User: What is the target, and where does the binder sit?

Expert: It is a TIP41-like protein from Strongyloidea, or possibly one domain of it. The site combines a loop with neighbouring strands and helices. All structures and binding outcomes here are computed predictions, not measurements.

User: Here is the target: MREPGRNASEILAHARRSARKQDEFYRGGFHFIAVWDHILESQCAHVTNAGGDADTECSRCLFERSLSLPELPEMVFPKNTLTIDFTQFPGCSINFNALDALEMVSDNTLPEVQVAPSSVWQESRQGITNKMAHPFDWTFTSRYAGSVHGCTIESSDETIDLERLKRQEPIGFYAQVTLYEDELADHGTAQMSVRLRVMPDFFFVLMRFYLRIDRVLVRVCDTRLLGDNGKDYMIREWSLREAKVADLEHLPPEVLLDGNQVWESLPIVEVRNEKIKPIIS

And the starting 91-residue minibinder: MRKLTDEEKEFLIDSLADHPDDAEKAREFFDANPDIEISGLSFSVFDFSDARLVSADDEGITFKVFDYDVGVDMYLTIKSDGEVYLSGVDD

This is the structural model for those sequences.
């Protein structure tokens, strides 16, 4: 399993220095921090106005230096983050960010599809037919499940009970951040976002990657995270669900267009259940 | 806590437009609570396309909406004091 989070401290520091909006909340032994800002600029600050903050690497340079993708998604939110810290265990946290998510884009789980690549991909692969997909995942599918620091990750039999979310509970804090989105050259959509709800006795996170390749494939990767007040661990559940559109023709067409509605209709391909705990020395 | 914006109030009222009596009750609630402050909830978590008004009175307003995170219909309650609740729909 590839370990994400190589760039997380750089991303968090960058986002916090120039973020347009930030919010935070404390409850139950957890500290929640959400950061929002603009989408990635089309030009590097060094090209358009290098007289700005010379000590701060711009987001475009950071992403281009850190990633090996032929192109980035059309919309990237480089400073959008969601962070959950254990208040009693400094340095133990999970962070959700676009750079680490895009670093985990992979080409080794793609079904064979006959979809024309974008012009940038075609130029990087001159002479290649549309049937011969390149090793880069032009769908931006990512197995990213959050960037964990200062904690151990163990397989677990403990699962998240979604019936807890149906109980009457006041919401103490809520946050939603978009990490990236792409329209696949008008042939669909790929989107990753994360949402947090904090209730009196626990918090719940859903990070969802939704992919639709029109008339070809629908895929949803979900990361669910739950932490109970007073416990020194979080439960993480990751799942991959997908189906060919041909196998979903019984659904109303509008359901296929909405990852929030279609996800339960998709067969499970893979699941992982984990426990995230502070490192105690 | 944040102030519920006029744009958000109109969004919530307009979600009930197929049921004019419900929309009017919702408008009366928000007119009676002009400075209501709520937690930082984003209503984009819910699908309001088939929203229904469950109740509106001096204690709060309750919608039946589809909750995208849970994948079922839920009751969304905004209390007059600004506290926001979610609860499952009873069958």
């Amino acid at each position: 399993m590839r370990e994400p989070g190589r760039n997380a401290s750089e991303i968090l520091a960058h986002a916090r220095r120039s973020a347009r909006k930030q919010d935070e909340f404390y409850r139950g032994g957890f500290h929640f921090i959400a950061v929002w800002d603009h989408i990635l600029e089309s030009q590097c600050a060094h090209v358009t106005n290098a007289g700005g903050d010379a000590d701060t690497e711009c987001s475009r340079c950071l992403f281009e230096r850190s990633l090996s993708l032929p192109e980035l998604p059309e919309m990237v939110f480089p400073k959008n983050t969601l962070t959950i810290d254990f208040t009693q265990f400094p340095g133990c946290s999970i962070n959700f960010n676009a750079l680490d998510a895009l670093e985990m884009v992979s080409d080794n789980t793609l079904p064979e599809v006959q979809v024309a690549p974008s012009s940038v991909w075609q130029e990087s692969r001159q002479g290649i037919t549309n049937k011969m997909a390149h090793p880069f995942d032009w769908t931006f599918t990512s197995r990213y499940a959050g960037s964990v620091h200062g904690c151990t990750i163990e397989s677990s039999d403990e699962t998240i009970d979604l019936e807890r979310l149906k109980r009457q509970e006041p919401i103490g804090f809520y946050a939603q951040v978009t990490l990236y989105e792409d329209e696949l050259a008008d042939h669909g959509t790929a989107q990753m976002s994360v949402r947090l709800r904090v209730m009196p006795d626990f918090f719940f996170v859903l990070m969802r990657f939704y992919l639709r390749i029109d008339r070809v494939l629908v895929r949803v990767c979900d990361t669910r995270l739950l932490g109970d007040n007073g416990k020194d661990y979080m439960i993480r559940e990751w799942s991959l669900r997908e189906a060919k559109v041909a196998d979903l023709e019984h659904l109303p067409p509008e359901v296929l267009l909405d990852g929030n509605q279609v996800w339960e209709s998709l067969p499970i391909v893979e699941v992982r259940n984990e426990k995230i705990k502070p490192i105690i020395s | 806590m944040r102030k519920l914006t006029d744009e958000e109030k109109e969004f919530l009222i307009d979600s009930l437009a197929d049921h004019p009596d419900d929309a009017e009750k919702a408008r009366e609630f928000f007119d009676a609570n002009p400075d209501i402050e709520i937690s930082g909830l984003s209503f984009s978590v819910f699908d309001f396309s088939d929203a229904r008004l469950v109740s509106a009175d001096d204690e709060g307003i309750t919608f039946k909406v589809f909750d995208y995170d849970v994948g079922v219909d839920m009751y969304l309650t905004i209390k007059s004091d600004g506290e926001v609740y979610l609860s499952g729909v009873d069958d």

The first trial mutates binder aspartate 69 to glutamine and valine 70 to tryptophan. Asp69 forms salt bridges with target Arg195 and Arg197, while Val70 touches target Leu165 and Lys166. Is this an improvement?

Expert: No, a predicted regression from the template, meaning the best design so far. No reliable bound arrangement emerges. Lost charge pairing or added bulk could be responsible.

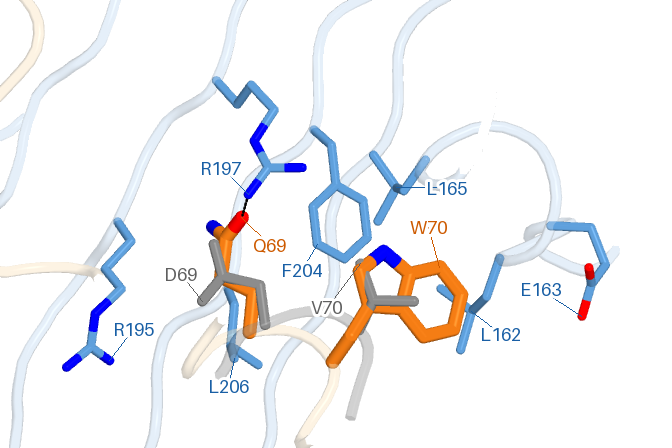
Aspartate 69 to glutamine and valine 70 to tryptophan, old side chains gray and new orange, near target Leu165, Arg195 and Arg197 in blue. Each close-up shows one of several predicted models, with close polar atoms joined by dashes; only those that persist from model to model count as bonds in the text.

User: Binder Tyr68 touches target Asn260, and Val84 shares a backbone hydrogen bond with target Ile171. Is weaker binding predicted for tyrosine 68 to glutamine plus valine 84 to tryptophan?

Expert: Yes, weaker binding is predicted. The binder's placement becomes uncertain, and this trial cannot separate the two mutations.

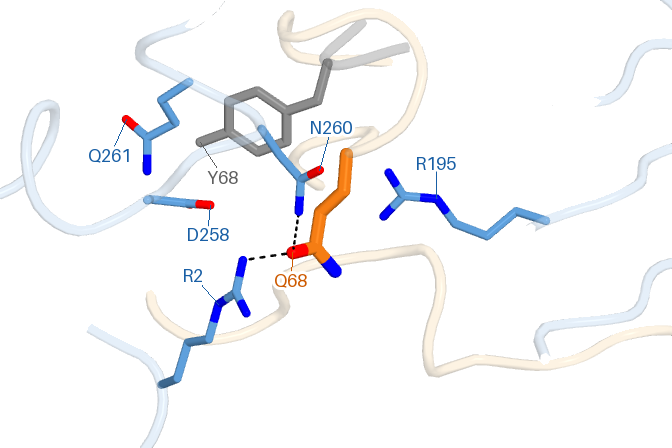
Tyrosine 68 to glutamine, near target Asp258, Asn260 and Gln261.

User: I only have budget for improvements. Does serine 42 to aspartate, where the binder rests against target Tyr174, qualify?

Expert: It doesn't; predicted binding is flat, so the template stays. Aspartate touches the same ring, apparently gaining nothing from its charge.

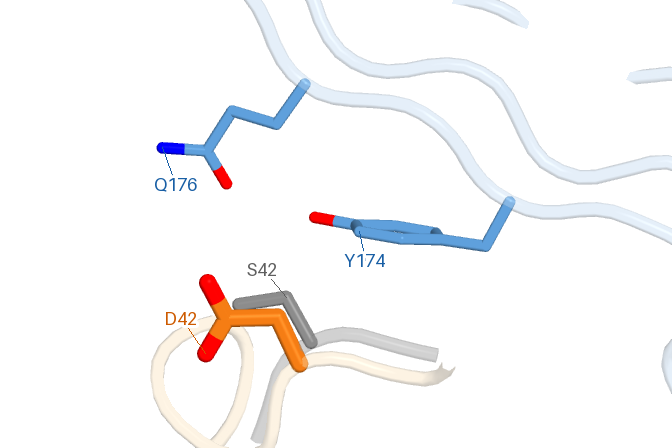
Serine 42 to aspartate, beside target Tyr174 and Gln176.

User: Binder Glu83 lies against target Pro170. Does glutamate 83 to glutamine enhance predicted binding?

Expert: No, modelled binding is essentially unaltered, and Glu83 stays. Glutamine keeps the proline contact, which probably needs no charge.

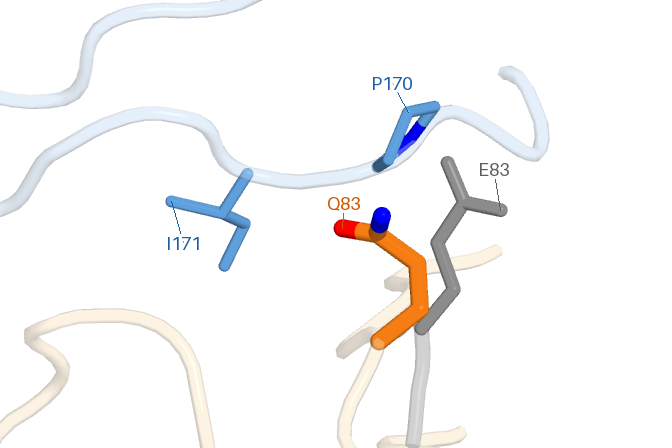
Glutamate 83 to glutamine, beside target Pro170 and Ile171.

User: Binder Tyr85 covers target Gln168, Glu169 and Pro170. Is tyrosine 85 to glutamine expected to make a weaker or stronger partner?

Expert: Stronger, the prediction suggests, and this becomes the template. Gln85 still touches the first two residues and adds a hydrogen bond to target Gln168, which may explain the gain.

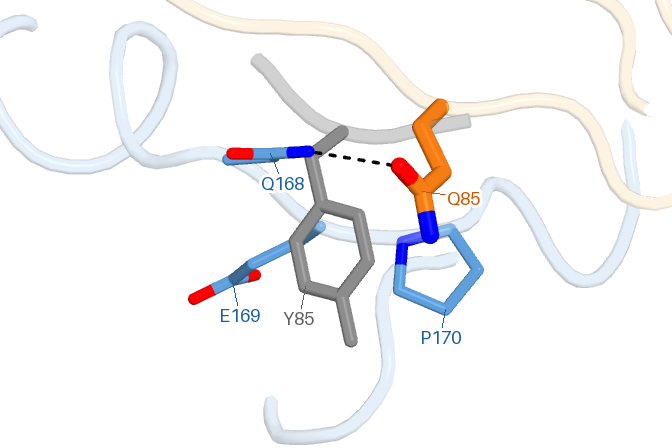
Tyrosine 85 to glutamine, along target Gln168, Glu169 and Pro170.

User: Binder Ser39, in a loop, hydrogen-bonds to the backbone of target Ile171. Is modelled binding lost with serine 39 to valine?

Expert: No, a large gain is predicted, and Val39 joins the template. It trades the hydrogen bond for packing against target Ile171 and Phe173, a hydrophobic patch that plausibly prefers a nonpolar partner.

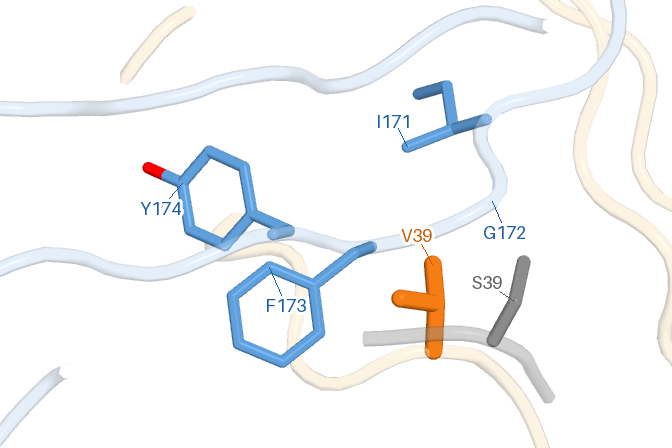
Serine 39 to valine, near target Ile171 and Phe173.

User: Binder Asp69 still pairs with target Arg195 and Arg197, and Glu83 touches target Pro170. Is aspartate 69 to asparagine plus glutamate 83 to threonine an improvement?

Expert: No, a large predicted regression, with no dependable placement of the binder. Both trials that neutralize Asp69 fare worse, suggesting its charge matters, though neither changes it alone.

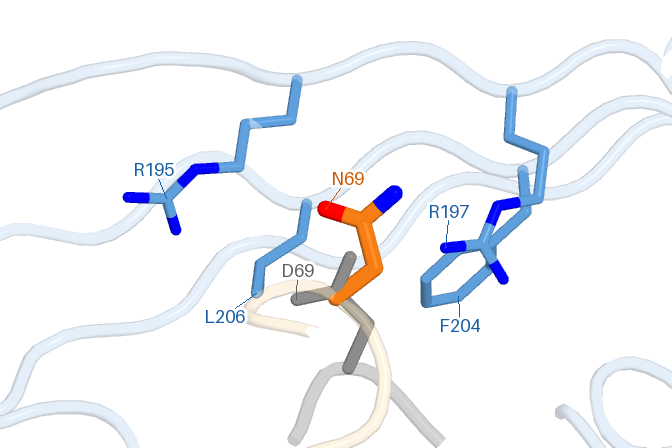
Aspartate 69 to asparagine, near target Arg195 and Arg197.

User: Binder Leu41 reaches from a loop to target Ile171 and Tyr174. Would one expect leucine 41 to valine to bind less well?

Expert: Yes, much weaker binding is predicted. Valine keeps the tyrosine contact but loses the isoleucine, probably because it is too short to span both.

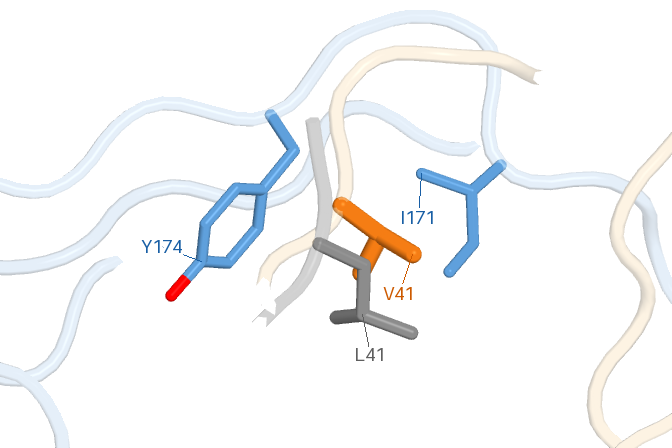
Leucine 41 to valine, beside target Ile171 and Tyr174.

User: Binder Val70 sits against target Leu165. Does valine 70 to glutamate earn a place in my budget?

Expert: It doesn't; predicted binding drops sharply. The complex is too uncertain to read contacts from, but burying a carboxylate against leucine would likely be costly.

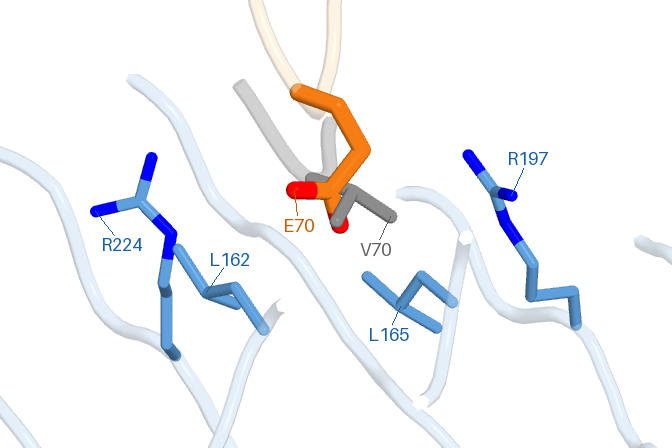
Valine 70 to glutamate, near target Leu162 and Leu165.

User: Does valine 84 to tryptophan alone enhance computed binding? Binder Val84 makes that backbone bond to target Ile171.

Expert: No, it greatly reduces predicted binding, leaving no trustworthy bound structure. The bulky indole may keep the binder's strand from approaching the target loop closely enough to pair.

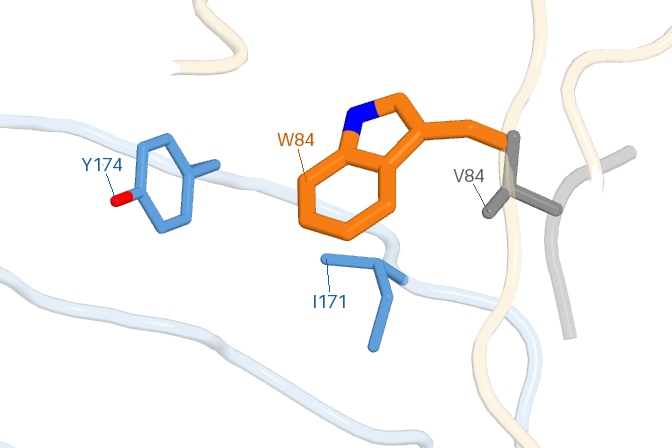
Valine 84 to tryptophan, near target Ile171 and Tyr174.

User: Binder Gly40 grazes target Tyr174, while Gln85 hydrogen-bonds to target Gln168 and touches Glu169 and Pro170. Is glycine 40 to asparagine plus glutamine 85 to tryptophan expected to be weaker or stronger?

Expert: Stronger, by prediction, and both enter the template. Asn40 remains peripheral, while Trp85 lies across all three loop residues without the hydrogen bond. Broad packing may compensate, but tyrosine covers the same residues, so the contacts don't settle why, or which mutation helps.

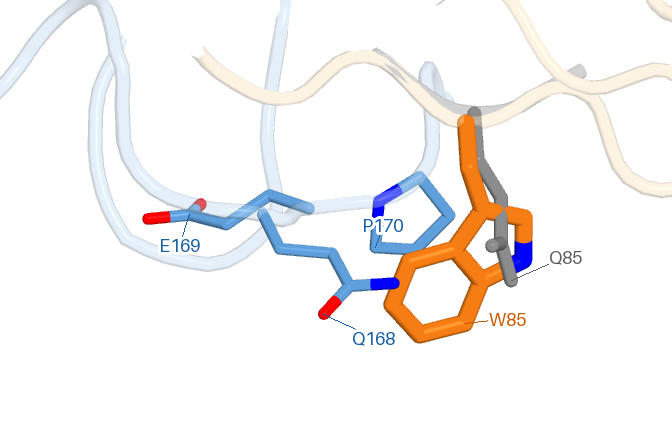
Glutamine 85 to tryptophan, along target Gln168, Glu169 and Pro170.

User: Binder Val45 contacts target Tyr174 and Arg195, and Phe66 only brushes target Glu264. Is modelled binding lost with valine 45 to alanine plus phenylalanine 66 to lysine?

Expert: No, a gain is predicted, and the template takes both. Ala45 makes little contact, but Lys66 forms a salt bridge with target Glu264, and binder Tyr68 gains a hydrogen bond to target Asp258. The new charge pair is a plausible contributor, though it is not tested alone.

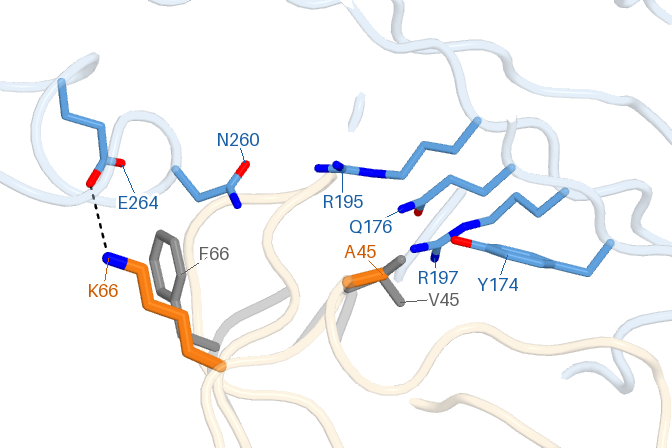
Valine 45 to alanine and phenylalanine 66 to lysine, near target Tyr174, Arg195 and Glu264.

User: Binder Ala45 hardly reaches target Tyr174, Gln176 and Arg195. Is alanine 45 to asparagine an improvement?

Expert: No; computed binding is neither better nor worse, so Ala45 stays. Asparagine meets target Tyr174 and hydrogen-bonds to Arg195, but the cost of shedding water from its amide may cancel the benefit.

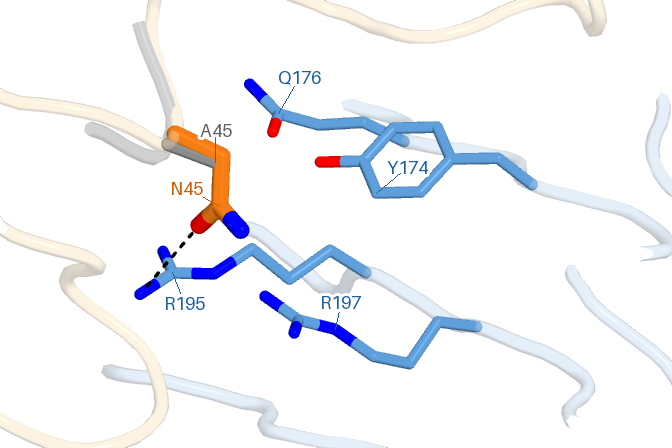
Alanine 45 to asparagine, near target Tyr174, Gln176 and Arg195.

User: Binder Val70 now touches target Leu165 and Lys166, and Val84 retains its bond to target Ile171. Is weaker binding expected from valine 70 to leucine plus valine 84 to phenylalanine?

Expert: Yes, weaker binding is predicted. Leu70 contacts target Leu162 and Leu165, and Phe84 keeps the backbone bond while leaning on target Ile171. However, binder Val39 loses that isoleucine, so the larger side chains may displace useful packing.

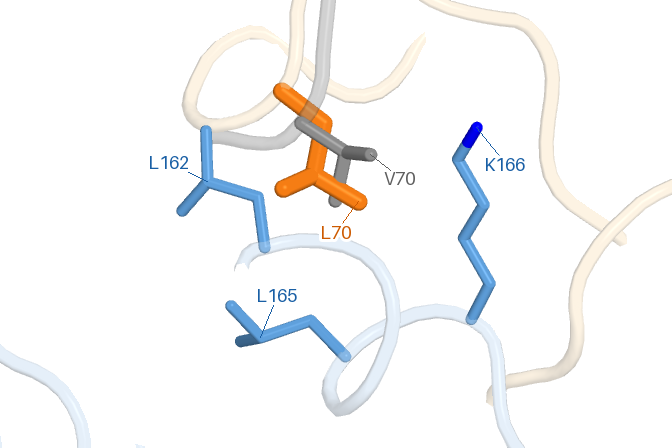
Valine 70 to leucine, near target Leu162, Leu165 and Lys166.

User: Binder Trp85 covers target Gln168 through Pro170, and Gly88 shares a backbone hydrogen bond with target Lys166. Does tryptophan 85 to lysine plus glycine 88 to tryptophan qualify for my budget?

Expert: It doesn't; predicted binding goes down. Lys85 touches the same residues, and Trp88 keeps the bond while adding packing against target Lys166. Binder Asp69 loses packing against target Arg195, but the contacts offer no clear explanation.

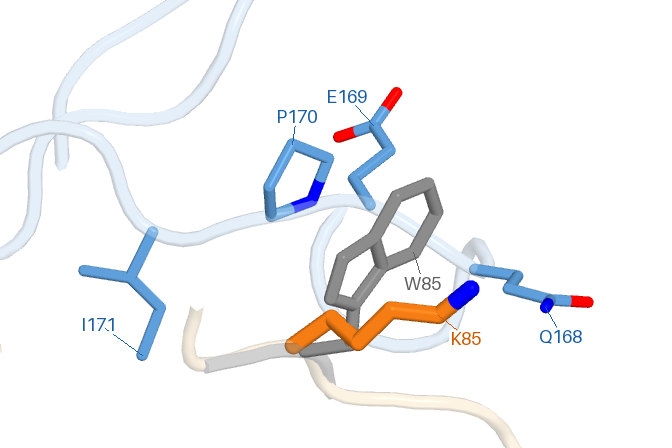
Tryptophan 85 to lysine, along target Gln168, Glu169 and Pro170.

User: Which design ranks best overall?

Expert: This one: MRKLTDEEKEFLIDSLADHPDDAEKAREFFDANPDIEIVNLSFSAFDFSDARLVSADDEGITFKVKDYDVGVDMYLTIKSDGEVWLSGVDD

Relative to the start, it carries serine 39 to valine, glycine 40 to asparagine, valine 45 to alanine, phenylalanine 66 to lysine and tyrosine 85 to tryptophan. Its predicted binding is far better, and its interface is confidently modelled.

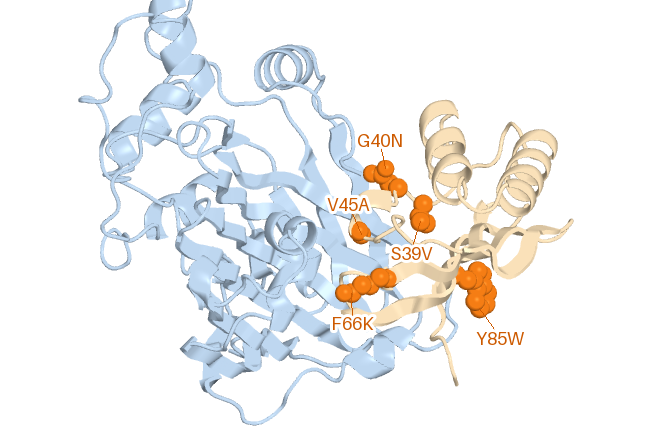
The final complex, target pale blue and binder pale orange, with side chains that differ from the start as orange spheres.

User: What does this target want from a binder?

Expert: The predictions favor backbone pairing from binder positions 84, 86 and 88 to target Ile171, Glu169 and Lys166. Around it, they favor nonpolar binder side chains: Val39 against target Ile171, Leu41 against Tyr174 and Val70 against Leu165. At binder position 85, glutamine does well, and tryptophan accompanied by Asn40 does better.

They also favor complementary charges, with binder Asp67 facing target Arg197, Asp69 facing both Arg195 and Arg197, and Lys66 facing Glu264. They argue against shortening binder Leu41, placing an acid at 70 or a bulky ring at 84, and probably against neutralizing Asp69.